# Side-chain replacements in a nanobody against a Microbacterium NifU-domain protein

The target was the NIF system FeS cluster assembly NifU C-terminal domain-containing protein from Microbacterium.

Target sequence: MTTTLDDLQKMLSVDGYTLSVETDQDRTNAVITAGEGICSDCLVPKVVLTGMLAKALDVPADKISLEYPDDQTH

Starting nanobody, numbered sequentially along the chain: EVQLVESGGGLVQPGGSLTLSCAASGFAVSEATMAWYRQAPGKKRELVAGVDDDGDTYYMDSVKGRFTISRDNAKNSVYLQMNSLRAEDTAVYYCAAFIFDGRIRTYWGQGTLVTVSS

Here is the predicted structure of the unmutated complex.
Amino acid sequence: MTTTLDDLQKMLSVDGYTLSVETDQDRTNAVITAGEGICSDCLVPKVVLTGMLAKALDVPADKISLEYPDDQTH
Amino acid sequence: EVQLVESGGGLVQPGGSLTLSCAASGFAVSEATMAWYRQAPGKKRELVAGVDDDGDTYYMDSVKGRFTISRDNAKNSVYLQMNSLRAEDTAVYYCAAFIFDGRIRTYWGQGTLVTVSS
């Protein structure tokens, strides 16, 4: 069973995370933000979620840039 | 009820080998993403290796070529073969399961200690 982007967004939203995806030419840019009071370093490894995105979007994983809430300073 | 039981940790000399086992119950390992993490004292828990439900594997750079993750669906188990062990591999190793069923569910084993020392 293949998880769609919508399914993935819904699964993340249950725990307070918002997944935004934008495609620009050959690149897919995905950003996950954590809601107020939500653990910013509690997500699955990026490589796991990147793989799920690759399958959901039918694009190569190496064409996906994924940003996690805990990637940012301050 | 989901359970993950690790075994196989111990004391080993540098350059040695060790096989860790993770027996799963309450779900099929073939339907989950399974992973090994490790945590050395004073360090953050870090991903070591993983295998997804399609059988695709991934490894952290420092263990590539030395560690191999494998899955046995018939035994509902996951293994980590660790070769050419180094002192920096010393850590508590944890089995993790990521189950995607309406949400992302994460389960952890109790951990098994691996000590690499002469």

Nothing here was measured in the laboratory: both the structures and the effects on binding were predicted by computation.

## R103K

The first candidate placed lysine at position 103 of the binder's CDR3 loop, where arginine had rested against target V14 and formed a salt bridge with target D15. The prediction for R103K was that binding went down, so the starting design remained the parent sequence.

The variant could not be placed reliably on the target. Because lysine kept the positive charge, arginine's longer reach or its broad, hydrogen-bonding guanidinium group may have mattered.

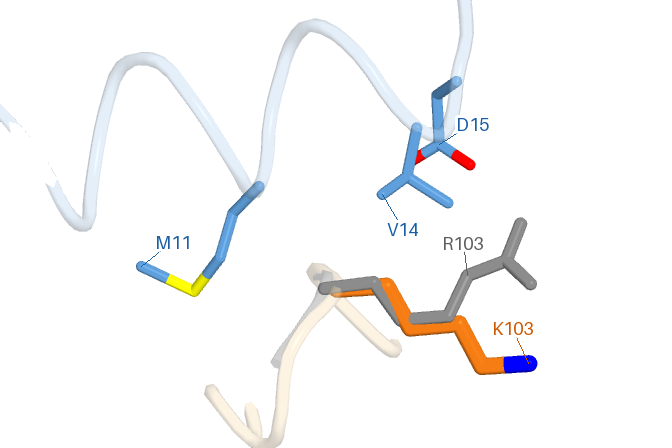
R103K beside target M11, V14 and D15, with the old side chain in gray, the new one in orange and target residues in blue. The close-ups each come from a single predicted structure, whose polar contacts are dashed; a bond that most other predictions lack is treated as absent in the text.

## R103Y

Tyrosine next replaced the same arginine beside target V14 and D15. The R103Y variant's predicted affinity sank far below that of the parent sequence. Its binding geometry was uncertain, but a neutral, rigid ring could not have reproduced the salt bridge.

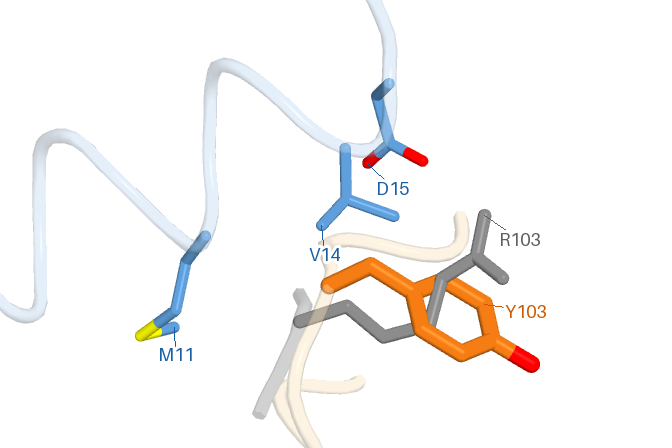
R103Y with target M11, V14 and D15.

## R103V

Valine offered a small, branched hydrocarbon in place of the arginine that reached target V14 and D15. When R103V was introduced into the parent sequence, modelled binding was greatly weakened. No dependable arrangement emerged. Valine lacked the charge and was probably too short to cover the same surface.

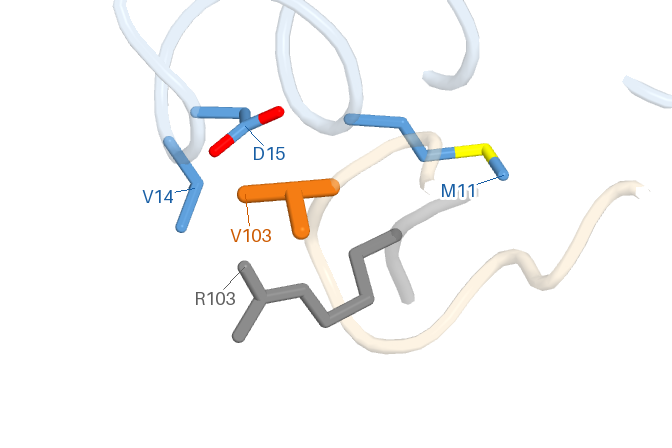
R103V near target M11, V14 and D15.

## R103M

Methionine resembled the flexible stem of binder R103, the neighbor of target V14 and D15, without its charged tip. Carrying R103M, the binder was predicted to be impaired relative to the parent sequence. Its contacts could not be assigned with confidence, but length and flexibility alone appeared insufficient.

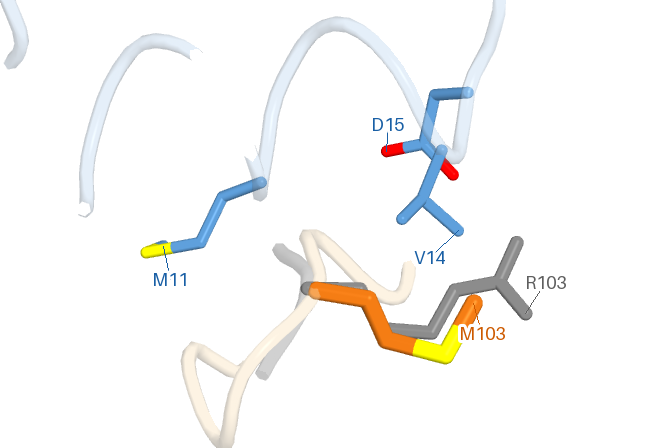
R103M alongside target M11, V14 and D15.

## R103W

Tryptophan put a bulky indole where arginine had met target V14 and D15. For R103W, computed binding was sharply down, and the parent sequence kept its arginine. No trustworthy complex was obtained; the loss of charge and the awkward bulk may both have contributed.

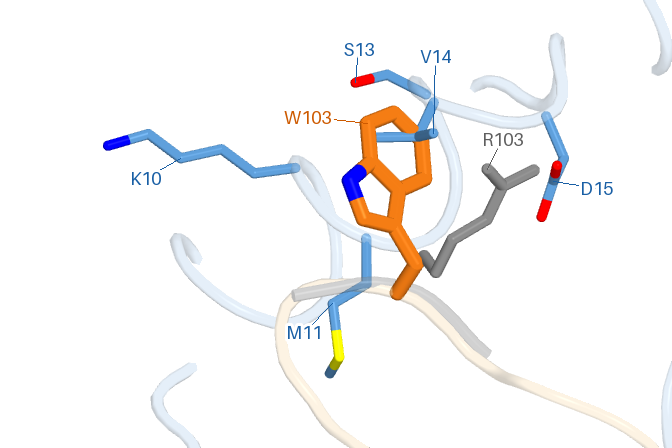
R103W, superimposed on the parent sequence's pose, with target K10, M11, S13, V14 and D15.

## G102L

Leucine replaced the adjacent CDR3 glycine, which only grazed target M11 and V14. The G102L variant's expected affinity fell below that of the parent sequence, and glycine was retained. The variant's placement was unresolved. A side chain here may have crowded the loop or disfavored a backbone shape accessible to glycine.

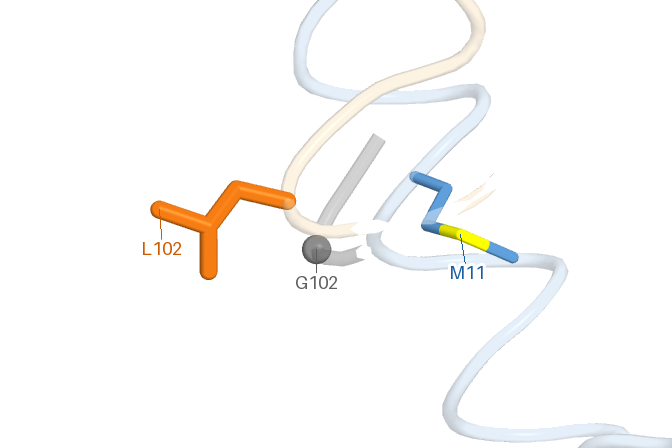
G102L with target M11.

## F98I

In CDR3, F98 lay against target V44 and P45, and this candidate exchanged it for isoleucine. When F98I was introduced, predicted binding improved, and the variant became the parent sequence.

I98 kept the contact with target V44 and traded P45 for V48, while binder T33 in CDR1 lost its own contact with that valine. The compact, branched side chain probably fitted the two target valines better than a flat ring had.

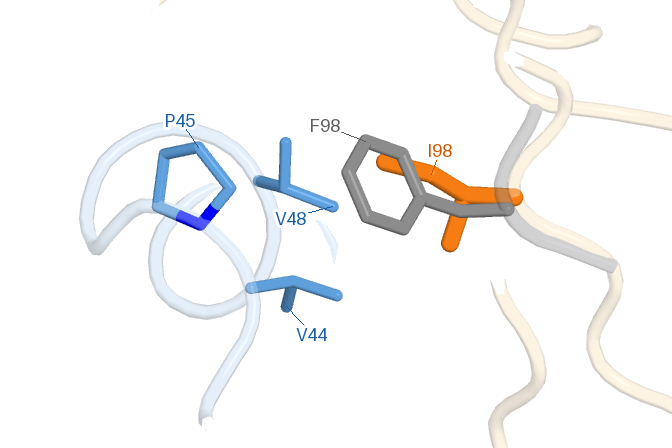
F98I among target V44, P45 and V48.

## G102P

Proline was then tried at binder G102, still in only glancing contact with target M11 and V14. Carrying G102P, the binder was expected to bind less well than the parent sequence, and the replacement was dropped.

Proline engaged those residues no more closely, although binder F100 gained a contact with target V48. Together with the leucine result, this suggested that the loop benefited from glycine's small size or backbone freedom.

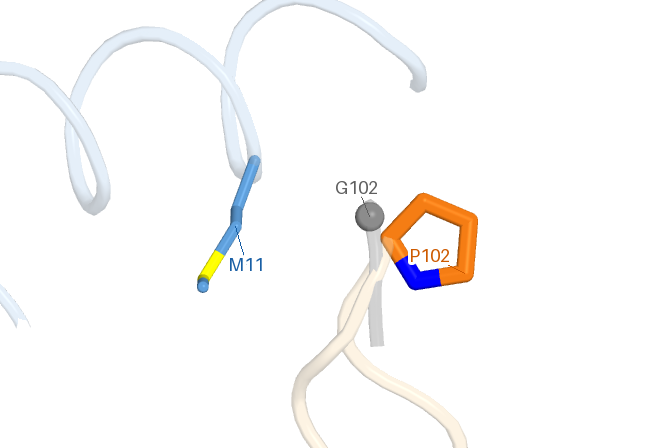
G102P with target M11.

## R103F

With I98 now in place, phenylalanine replaced the arginine that contacted target V14 and paired with D15. The computed verdict on R103F was weaker binding, so arginine stayed.

F103 preserved the V14 contact, and binder R105 took over the salt bridge to target D15. That substitute pairing apparently did not make up for losing an arginine that served both target residues at once.

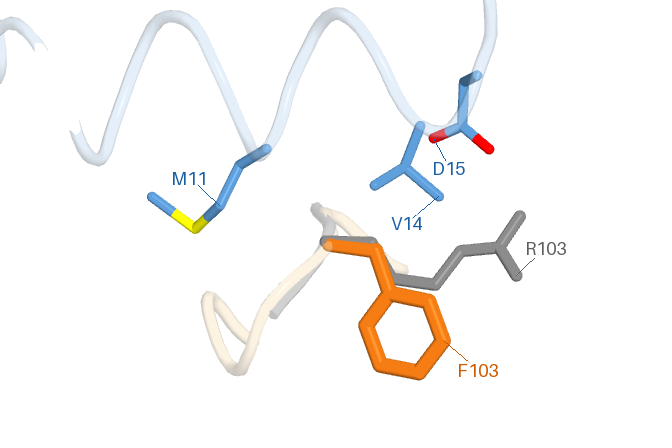
R103F beside target M11, V14 and D15.

## I104H

Histidine replaced CDR3 residue I104, which sat against target L12. The I104H variant's predicted affinity dropped far below that of the parent sequence, and the candidate was set aside. Its new contacts could not be established, but a polar ring was probably a poor partner for the hydrophobic leucine on the target helix.

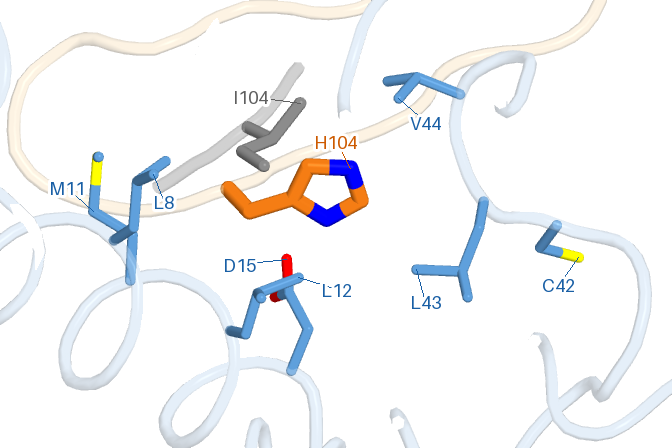
I104H with target L8, M11, L12, D15, C42, L43 and V44.

## D54S

In CDR2, D54 leaned on target K55 and formed a salt bridge with it. When D54S was introduced into the parent sequence, modelled binding was left essentially unchanged, and the replacement was not adopted.

Serine made a hydrogen bond to K55. This bond, together with the acidic binder residues nearby, may have offset the lost charge.

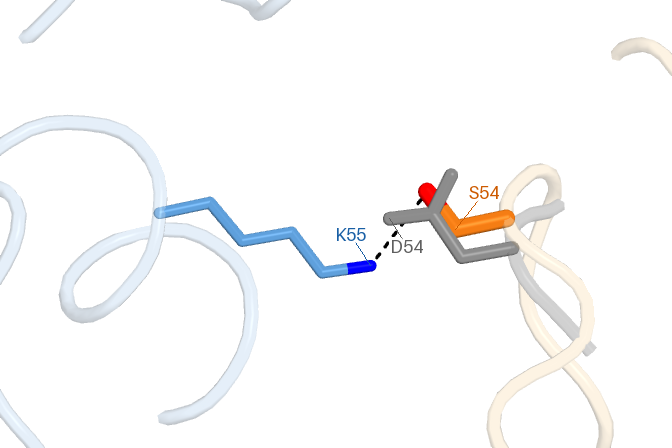
D54S with target K55.

## D52S

Serine was also tried at CDR2 residue D52, another salt-bridge partner of target K55. Carrying D52S, the binder was about level with the parent sequence in predicted binding, and aspartate was kept.

S52 scarcely reached the lysine. Binder D54 remained available, so the two aspartates may have been partly redundant.

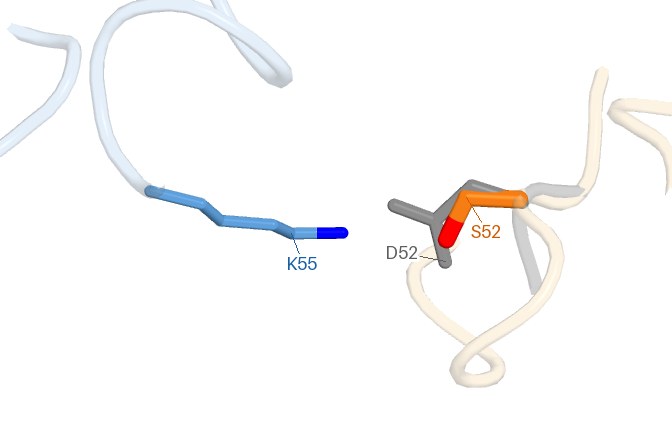
D52S with target K55.

## T106I

Isoleucine replaced CDR3 residue T106, which only brushed target V44. The prediction for T106I was a decline in binding, and threonine stayed.

I106 settled against V44, and target M1 gained both a contact with binder F100 and a backbone hydrogen bond from binder D53. These added contacts did not explain the decline.

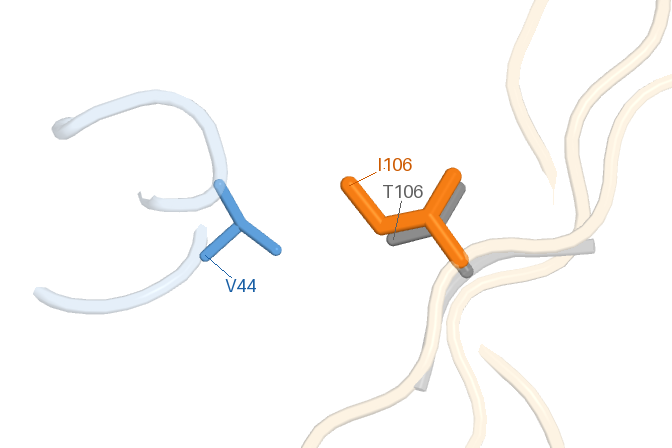
T106I beside target V44.

## I98L

Binder I98, which touched target V44 and V48, was changed to its isomer leucine. The I98L variant's computed affinity fell far below that of the parent sequence, which kept isoleucine.

L98 contacted V44 but lost V48. Neither leucine nor the original phenylalanine engaged V48, suggesting that isoleucine's branching near the backbone suited this site in a way that hydrophobicity alone did not.

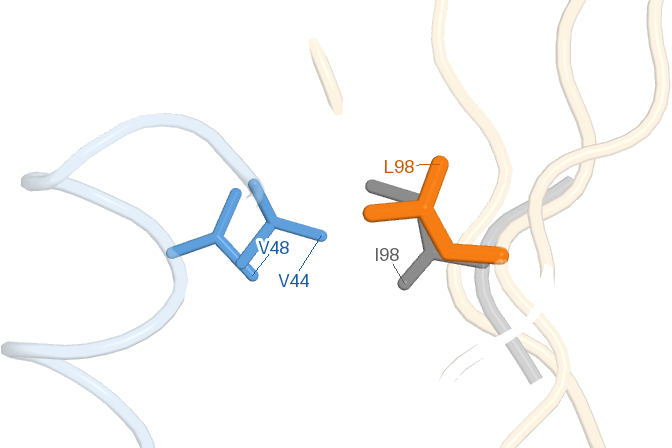
I98L with target V44 and V48.

## D56F

Phenylalanine replaced D56, a CDR2 residue in marginal contact with target K55. When D56F was introduced, expected binding stayed about the same, and the parent sequence was retained.

The ring found no consistent partner on the target, although binder F100 picked up target V48. Position 56 probably lay too far toward the edge of the interface to matter much.

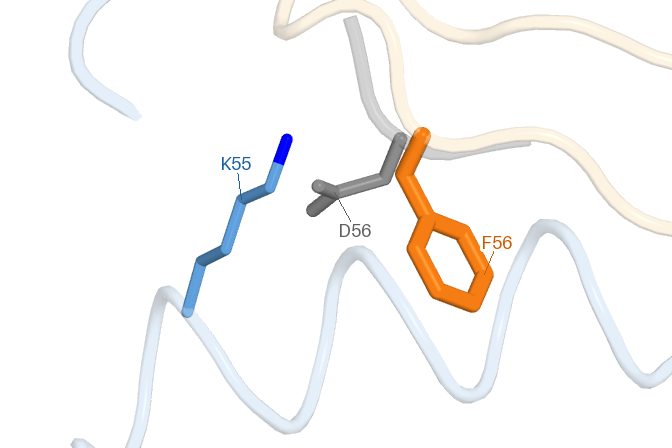
D56F near target K55.

## Y58F

In the parent sequence, CDR2 residue Y58 rested on target V47; replacement with phenylalanine removed only its hydroxyl group. Carrying Y58F, the binder was improved in predicted binding, and the replacement was carried forward alongside F98I.

F58 contacted both V47 and V48 of the target. Without the polar hydroxyl, the ring may have sat more comfortably on this nonpolar stretch of helix.

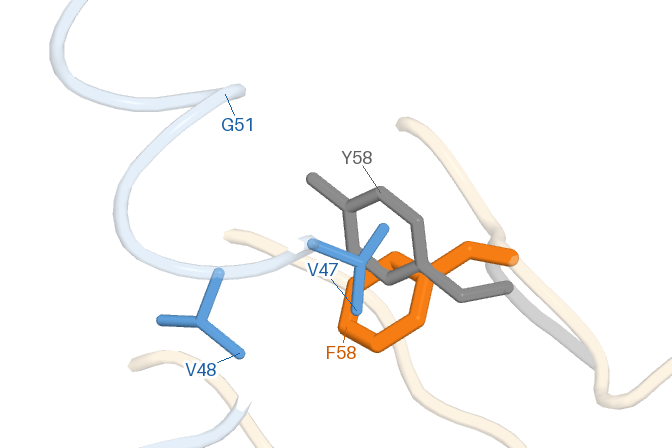
Y58F with target V47, V48 and G51.

## F100M

Methionine replaced CDR3 residue F100, which lay against target M11 and M52. For F100M, computed binding was up, and the replacement was kept.

M100 touched the same two methionines, so a change of partners did not account for the gain. A flexible chain may have conformed to them better than the rigid ring.

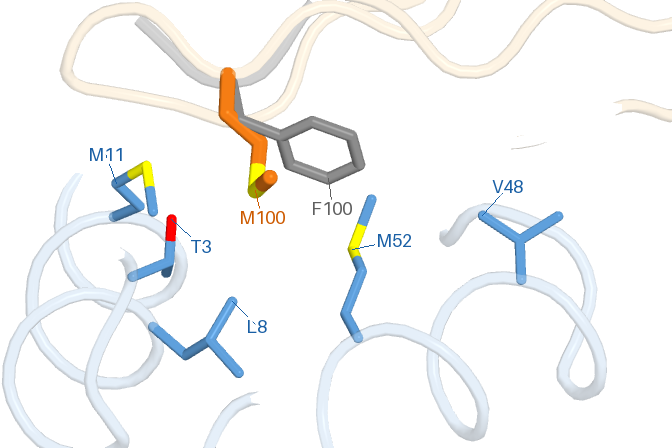
F100M among target T3, L8, M11, V48 and M52.

## F98I, Y58F and F100M together

The best design overall combined these three replacements. Its predicted binding was far better than that of the starting nanobody, and its interface was modelled with confidence.

Final sequence: EVQLVESGGGLVQPGGSLTLSCAASGFAVSEATMAWYRQAPGKKRELVAGVDDDGDTFYMDSVKGRFTISRDNAKNSVYLQMNSLRAEDTAVYYCAAIIMDGRIRTYWGQGTLVTVSS

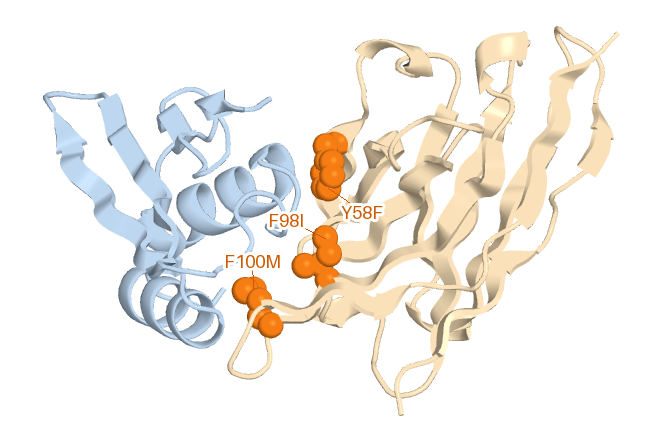
The whole final complex, with the target in pale blue, the binder in pale orange and the side chains changed by Y58F, F98I and F100M as orange spheres.

## What the predictions favored

The predictions favored a well-fitted hydrophobic center. On the binder, this meant isoleucine at 98 against target V44 and V48, phenylalanine at 58 against target V47 and V48, flexible methionine at 100 against target M11 and M52, and nonpolar I104 against target L12 and M52. Framework residues Y37 and L47 covered target P45 but were never varied.

Charge pairs completed the interface. Arginine at binder position 103, facing target V14 and D15, was preferred to every alternative tried. Binder D52, D53 and D54 all paired with target K55 in the final model, although earlier candidates had tolerated serine at either 52 or 54.

The changes to avoid, according to the predictions, were replacing R103, giving up G102 for leucine or proline, and placing histidine at 104, leucine at 98 or isoleucine at 106. Side-chain shape appeared to count for more than added bulk or additional contacts.